Antibody Fv variants against a PAS domain-containing protein from Alphaproteobacteria

Target sequence (residues written without a prefix): MSRRYHQSAAMEQVMHQIVKSFHDYWTSLKGEGDVPLFLDFNIAEVPTEAVPYLSLIQVEENPRRFKYRLAGTSIAAAYSEDISGKYLDELDMGGNQKRYLEDFNRVVDSRTTNNRQESYTLEDGTRYSFEGWLFPFVGLEGKVSRIVILAVDSYNRPTSAVPCFLSSLSK

Starting Fv (heavy chain H: and light chain L:, each numbered sequentially): VH: QITLKESGPTLVKPTQTLTLTCTVSGFSLTDRNVHWIRQPPGKALEWLGVITELDIKRYNAAFMSRLTITKDNSKNQVVLTMNNMDPVDTATYYCARARDGGTFFEYWGQGTLVTVSS VL: DIQMTQSPSSLSASVGDRVTITCKASQDIFDELAWYQQKPGKAPKLLIYDASTLQTGVPDRFSGSGYGTDFTFTISSLQPEDIATYFCQQNIRLPLTFGQGTKLEIK

Predicted structure:
Amino acid sequence: MSRRYHQSAAMEQVMHQIVKSFHDYWTSLKGEGDVPLFLDFNIAEVPTEAVPYLSLIQVEENPRRFKYRLAGTSIAAAYSEDISGKYLDELDMGGNQKRYLEDFNRVVDSRTTNNRQESYTLEDGTRYSFEGWLFPFVGLEGKVSRIVILAVDSYNRPTSAVPCFLSSLSK
Amino acid sequence: QITLKESGPTLVKPTQTLTLTCTVSGFSLTDRNVHWIRQPPGKALEWLGVITELDIKRYNAAFMSRLTITKDNSKNQVVLTMNNMDPVDTATYYCARARDGGTFFEYWGQGTLVTVSS
Amino acid sequence: DIQMTQSPSSLSASVGDRVTITCKASQDIFDELAWYQQKPGKAPKLLIYDASTLQTGVPDRFSGSGYGTDFTFTISSLQPEDIATYFCQQNIRLPLTFGQGTKLEIK
Repeated sequence: MSRRYHQSAAMEQVMHQIVKSFHDYWTSLKGEGDVPLFLDFNIAEVPTEAVPYLSLIQVEENPRRFKYRLAGTSIAAAYSEDISGKYLDELDMGGNQKRYLEDFNRVVDSRTTNNRQESYTLEDGTRYSFEGWLFPFVGLEGKVSRIVILAVDSYNRPTSAVPCFLSSLSK
Repeated sequence: QITLKESGPTLVKPTQTLTLTCTVSGFSLTDRNVHWIRQPPGKALEWLGVITELDIKRYNAAFMSRLTITKDNSKNQVVLTMNNMDPVDTATYYCARARDGGTFFEYWGQGTLVTVSS
Repeated sequence: DIQMTQSPSSLSASVGDRVTITCKASQDIFDELAWYQQKPGKAPKLLIYDASTLQTGVPDRFSGSGYGTDFTFTISSLQPEDIATYFCQQNIRLPLTFGQGTKLEIK
């Protein structure tokens, strides 16, 4: 009934607060620099409300590849397989792989965050909303070596592999 | 080839300042980070700190109030200074380097034992 | 700080035995773990990094496995030259921390 409509507006505000809380944490690690050091990142200091929505990507170079590493406190996604240790180019993303590669490459090359916000009306009339963020981190050598994915949707459920979750919506 | 060597005093009295020098060869300090790590007799290794190729410094918080790491790129030297030494600081002190900018230490100096006693 | 706890603290085994050493992290470190060998009076030698990747020049009787908090180091067939102390190290967060070591003897 109208409860879903009111919960949808409340869900979007909850999504914003979760994103804001982690973004503030990332900014605090950055300080006056441009990108925080990953070795200063501590999952125990992350705002508790954001933890379930985090995933970790390792950036490799020569050739450039993106490897999924999941935080051990994240809920295992309802995927048919564990994606920890898998590369982005090894995952079935339902045609979204190119788009995600562009986003990750942009984050590495620009040394800045990236975000994507999307909304859909599903066949049953349900409103689906999504807010995804990519937060770069550098190694001691000053190159982006890690990306933290923060992904929140209107189902308000933890997801550790946002790209794989979204592939079911884009079909 | 790639070498690191620690030098400095082997005996220090309590409250004195320890100064150790790591002399490197086979690479430039403008290209690689150097770490200081110590090992008390019969105990685990303890990471002390790092100075990076870009002069960024990070210290173990347990030692940060008395620890300074500096370097001279032209002399290929990295210097550890530790104030207010105590007998519990008796350890073998190593300088070490990873292959790249990481923290898996492929190259170690031979180490120098520093004894802190009256 | 992330605490690294090794088990056992000492171990005695015969040449040809399979040897297993464990390392437990106080929080999730993914695969950001290294194993070192240290002989008396010498600096540590890197054997394994990223939990399971063998360092160049290290014999393939050495192996590592694990992800998250529980890690295993294995020598498939113990050799006389493997007498040493073995340490794990996490490298995901500063300060870098090491296990207390496992002293391995041949008997």

All structures and binding effects described here were computed, not measured.

Trial 1. The binder was changed by H:D100E in CDR-H3, and predicted binding was impaired. The mutation lengthened the side chain while keeping its negative charge. Neither version could be placed reliably on the target, so no contact explained the result, and the starting design remained the current lead.

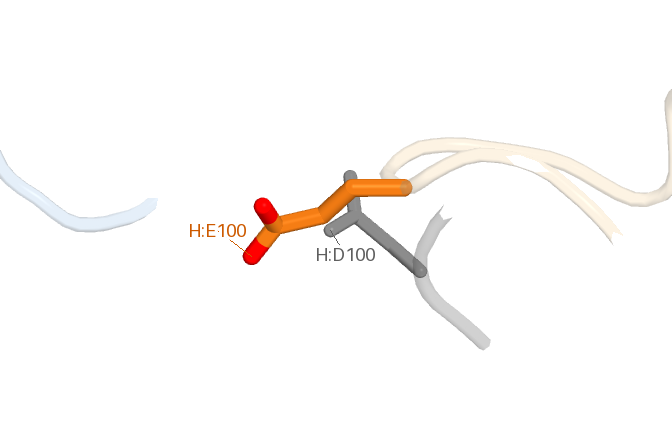
H:D100E is shown with the old binder laid onto the new pose, the old side chain gray and the new one orange; no target residue (blue in close-ups) is near enough to be drawn. Each close-up shows one of several predicted models, with close polar atoms joined by dashes; the description keeps to bonds found in a majority of the models.

Trial 2. The L:D50P variant showed reduced predicted binding. Proline removed a charge from CDR-L2 and may have constrained its backbone, but the binding mode was uncertain before and after, leaving the cause open.

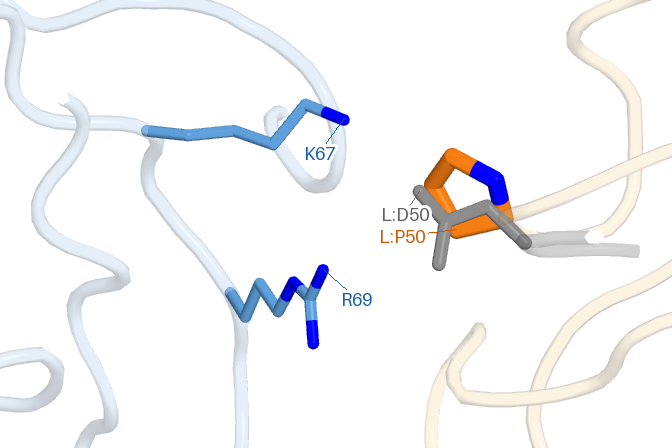
L:D50P is shown with target K67 and R69.

Trial 3. Against the current lead, L:F30Y lost on predicted affinity. It added a hydroxyl to an aromatic ring in CDR-L1. Neither complex was modelled well enough to show why this hurt.

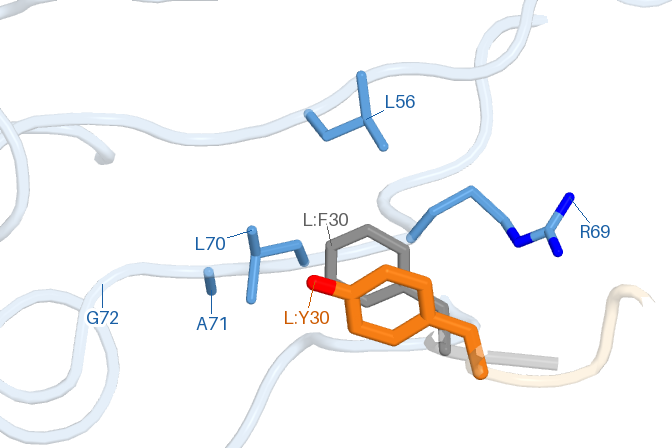
L:F30Y is shown near target L56, R69 and L70.

Trial 4. For predicted binding, H:R58M/L:L94I was detrimental. It removed a positive charge from CDR-H2 and moved a side-chain branch in CDR-L3. The interface stayed unresolved, and the effects of the two mutations could not be separated.

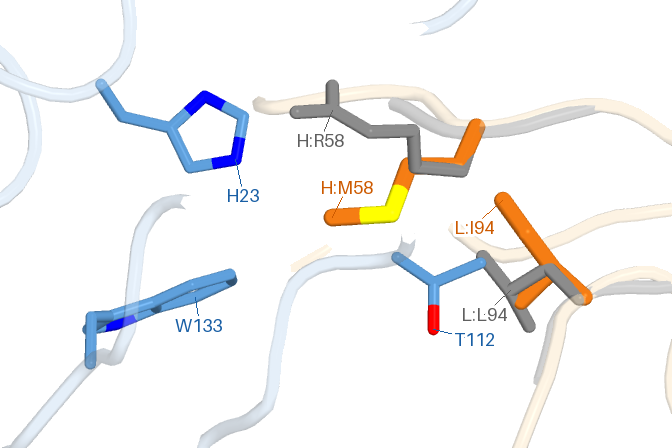
H:R58M/L:L94I is shown with target H23, T112 and W133, the old binder laid onto the new pose.

Trial 5. With H:R58E, recognition of the target was expected to deteriorate. This charge reversal in CDR-H2 again gave no dependable contacts to interpret. The starting design was still the current lead.

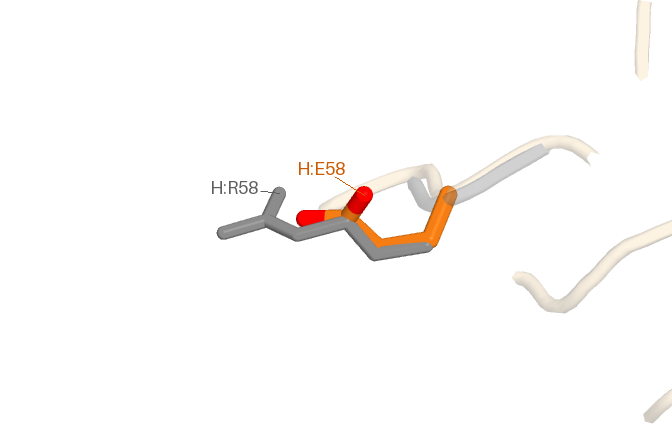
H:R58E is shown with the old binder laid onto the new pose and no target residue within drawing range.

Trial 6. The binder was changed by L:F30L, and predicted binding was enhanced. The Fv now took up a defined position, with the CDR-L1 leucine resting against target L70. Since leucine outperformed both phenylalanine and tyrosine, a smaller aliphatic side chain probably fitted here better than a ring. The mutation was kept.

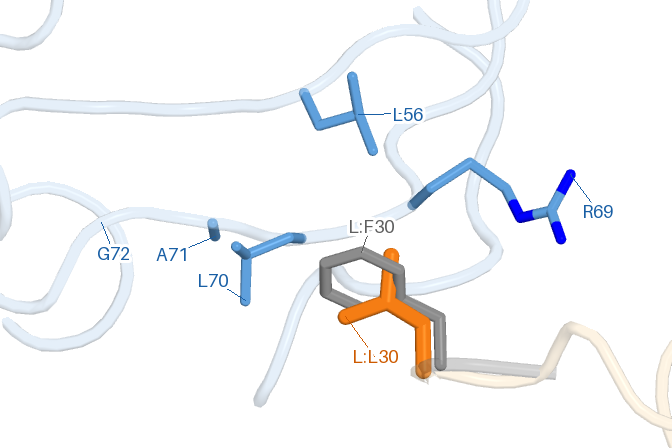
L:F30L is shown near target L56, R69 and L70.

Trial 7. The H:R58Y variant showed greatly improved predicted binding. In the current lead, the arginine formed a salt bridge with target D40; tyrosine instead lay against target L140. Elsewhere, L:L30 gained contact with target I43, and L:R93 hydrogen-bonded to the backbone of target F41. Covering a hydrophobic loop residue with a ring seemed worth more than the ion pair. Removing arginine was probably not enough by itself, since the glutamate and methionine variants had lost, although on an earlier background and, for methionine, with a second mutation. H:R58Y was carried forward.

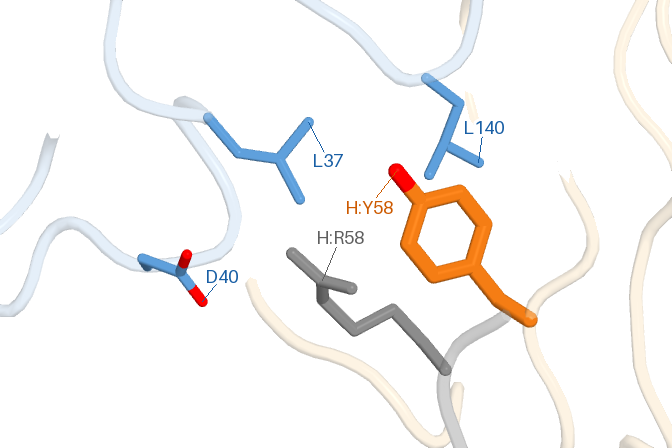
H:R58Y is shown with target L37, D40 and L140.

Trial 8. Against the current lead, H:G102E won on predicted affinity. The CDR-H3 glycine had made no consistent contact, whereas glutamate formed a salt bridge with R146 on a target strand, the likely source of the gain. H:Y58 also reached target L37, and framework residue L:Y67 hydrogen-bonded to the backbone of target G72. One possible cost was that H:D100 came near the similarly charged target E141. The mutation was kept.

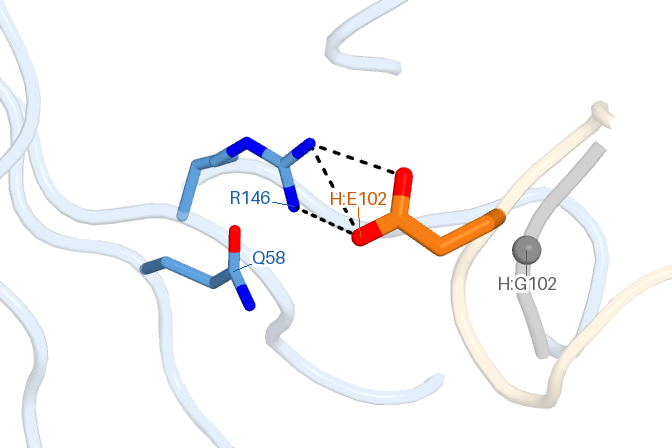
H:G102E is shown with target Q58 and R146.

Trial 9. As far as modelled binding went, L:E32Y was detrimental. The CDR-L1 glutamate had formed salt bridges with target R69 and R146. Tyrosine lay against target F38, L56 and R69 and hydrogen-bonded to R146, which apparently did not make up for the missing charge. H:D100 moved away from target E141, but the H:G101 backbone hydrogen bond to that residue was lost, as was the L:L30 contact with target I43. Glutamate was retained.

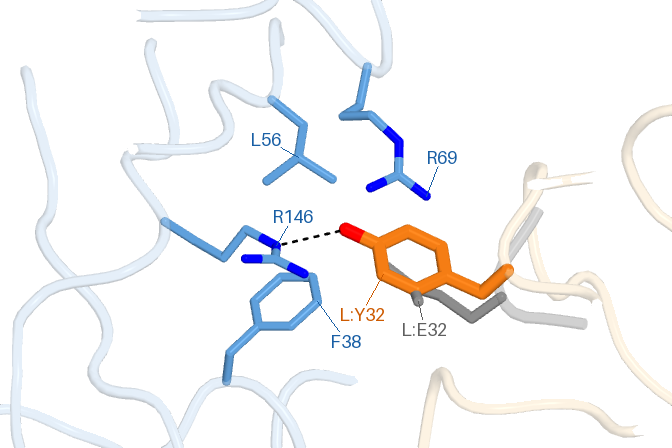
L:E32Y is shown with target F38, L56, R69 and R146.

Trial 10. With L:L30A/L:I92R, recognition was predicted to worsen. Alanine gave up the leucine's contact with target I43 and only grazed target L70. In CDR-L3, arginine preserved the isoleucine's contact with target F38, reached target F41 and hydrogen-bonded to both backbones, while L:R93 lost its own bond to F41. The new bonds may have partly just replaced an existing one as hydrophobic contact shrank, but neither mutation was tested alone. Both were dropped.

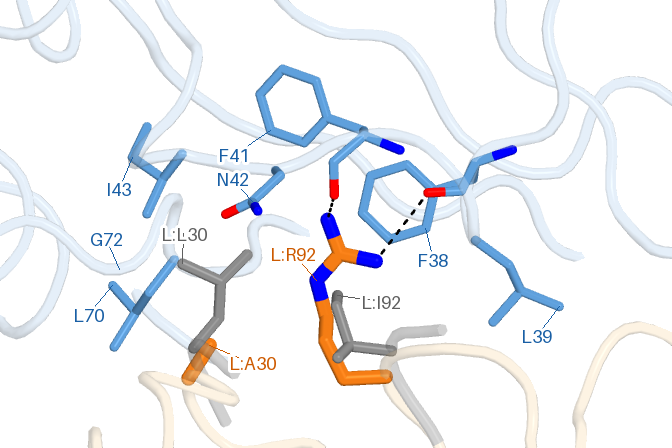
L:L30A/L:I92R is shown with target F38, F41, I43 and L70.

Trial 11. The binder was changed by L:D31N, and weaker predicted binding followed. The CDR-L1 aspartate had a salt bridge with target R69, which asparagine scarcely contacted. H:E102 picked up a bridge to R69, but L:Y67 lost its packing and hydrogen bond with target G72. As aspartate and asparagine are similar in size, charge was probably what mattered. Aspartate stayed.

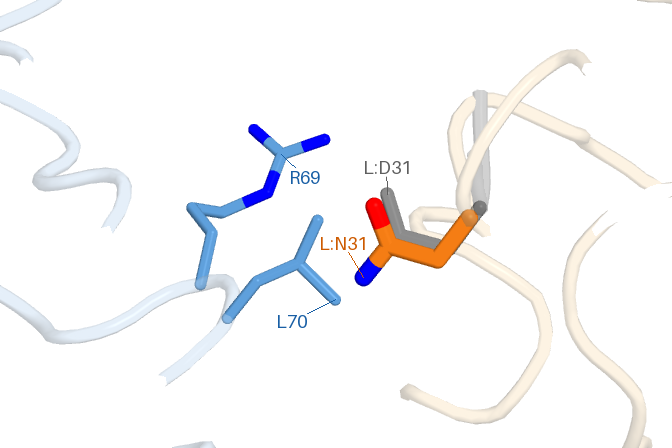
L:D31N is shown with target R69 and L70.

Trial 12. The L:R93L variant showed reduced computed binding. The CDR-L3 arginine had rested on target N42 and hydrogen-bonded to it and to the target F41 backbone; leucine offered only packing, against target D40 and N42. New hydrogen bonds joined L:Q27 to N42 and the L:L94 backbone to that of target L39. However, H:G101, L:L30 and L:Y67 lost interactions with target E141, I43 and G72, respectively. Arginine may have helped seat the whole Fv, and it was retained.

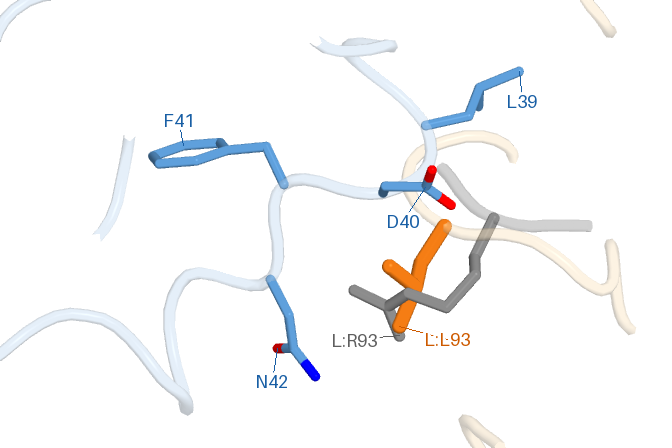
L:R93L is shown with target L39, D40, F41 and N42.

Trial 13. Against the current lead, L:D28M/L:L94F lost on predicted affinity. Methionine in CDR-L1 met target I43, as aspartate had. Phenylalanine kept the leucine's contact with target L39 and extended to target L140, while H:T52 lost contact with L140 and L:Y67 with target G72. The ring may have displaced a neighbour, although the pairing left the cause uncertain. Neither mutation was kept.

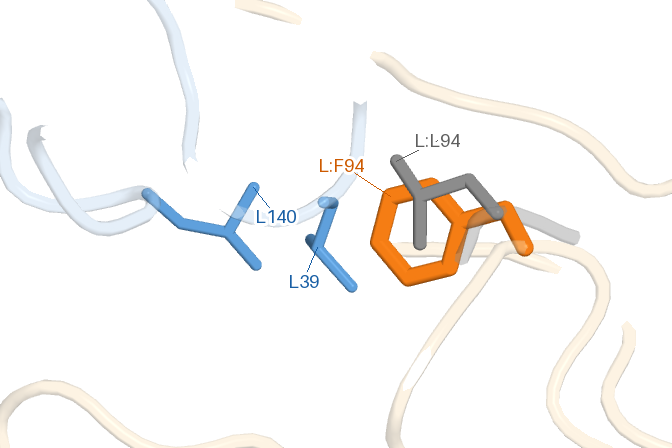
L:L94F is shown with target L39 and L140.

Trial 14. For predicted binding, H:E53V/H:L54N was beneficial. Both before and after, CDR-H2 position H:53 lay against target E141 and H:54 only brushed it, so the contacts did not explain the gain. Removing a negative charge beside E141 plausibly eased repulsion, but neither mutation could be credited alone. Both entered the current lead.

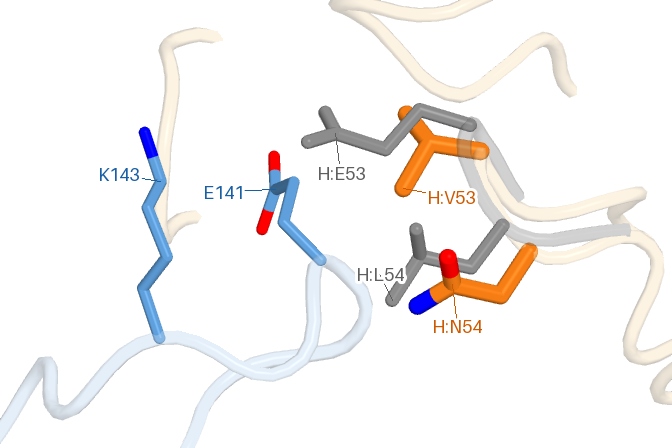
H:E53V/H:L54N is shown with target E141 and K143.

Trial 15. With H:V53K/L:L94W, recognition was expected to deteriorate sharply. Valine had contacted target E141 and leucine target L39, but the variant could no longer be placed reliably. Lysine might seem suited to E141, and tryptophan may have been too bulky, consistent with the phenylalanine variant. With no trustworthy contacts, this remained conjecture. Both mutations were dropped.

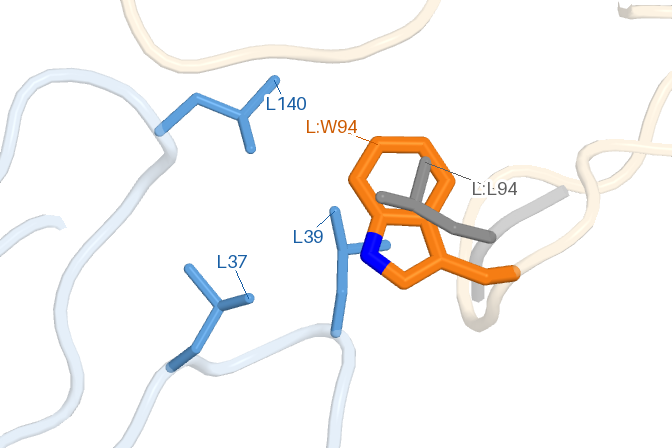
L:L94W is shown with target L37, L39 and L140.

Trial 16. The binder was changed by H:E102S, and predicted binding was severely impaired. The salt bridge with target R146 disappeared, and serine found no lasting partner. Also lost were the H:T52 contact with target L140 and the hydrogen bonds from H:G101 to target E141 and from L:R93 to target N42. Both serine and glycine fell short of glutamate, suggesting that this position needed its reach and charge. Glutamate stayed.

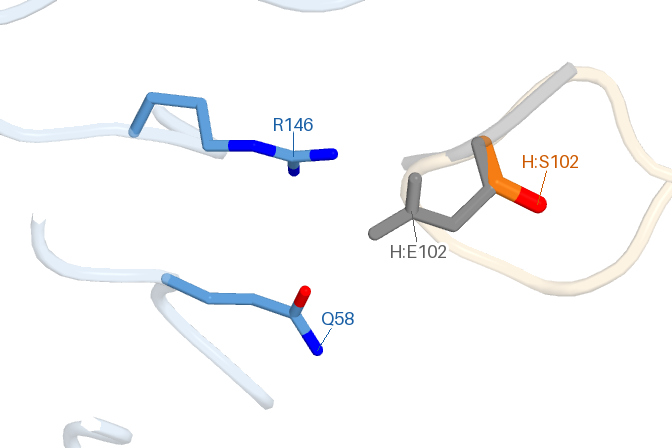
H:E102S is shown with target Q58 and R146.

The best design overall came from trial 14 and carried H:E53V/H:L54N/H:R58Y/H:G102E/L:F30L. It was predicted to bind far better than the starting design, with a confidently modelled interface.

Final Fv: VH: QITLKESGPTLVKPTQTLTLTCTVSGFSLTDRNVHWIRQPPGKALEWLGVITVNDIKYYNAAFMSRLTITKDNSKNQVVLTMNNMDPVDTATYYCARARDGETFFEYWGQGTLVTVSS VL: DIQMTQSPSSLSASVGDRVTITCKASQDILDELAWYQQKPGKAPKLLIYDASTLQTGVPDRFSGSGYGTDFTFTISSLQPEDIATYFCQQNIRLPLTFGQGTKLEIK

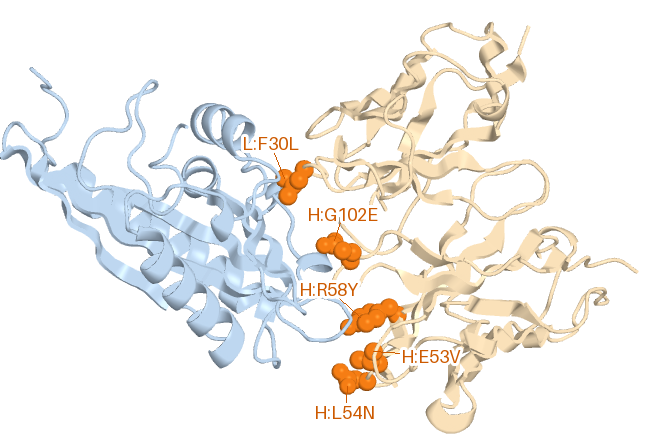
The final complex is shown with the target pale blue, the binder pale orange and the side chains that differ from the start as orange spheres.

Against this target, the predictions favored acidic side chains facing its R69 and R146. H:E102 paired with R146, L:D31 and L:D50 with R69, and L:E32 with both. Every neutral alternative tried at these positions fared worse, even one that added packing.

On the target's hydrophobic loop residues, they favored tyrosine at H:58, over L37 and L140, and medium-sized aliphatic side chains on the light chain: L:L30 against I43 and, less certainly, L:I92 against F38 and L:L94 against L39. Position L:93 did better with arginine, which could hydrogen-bond to target N42 and the F41 backbone. Beside target E141, the neutral pair H:V53 and H:N54 was preferred.

The predictions argued against neutralizing the acids that faced the target's arginines, replacing L:R93 with a nonpolar residue, or placing a ring at L:30. On the weaker evidence of paired mutations, they also disfavored charge at H:53 and aromatic bulk at L:94.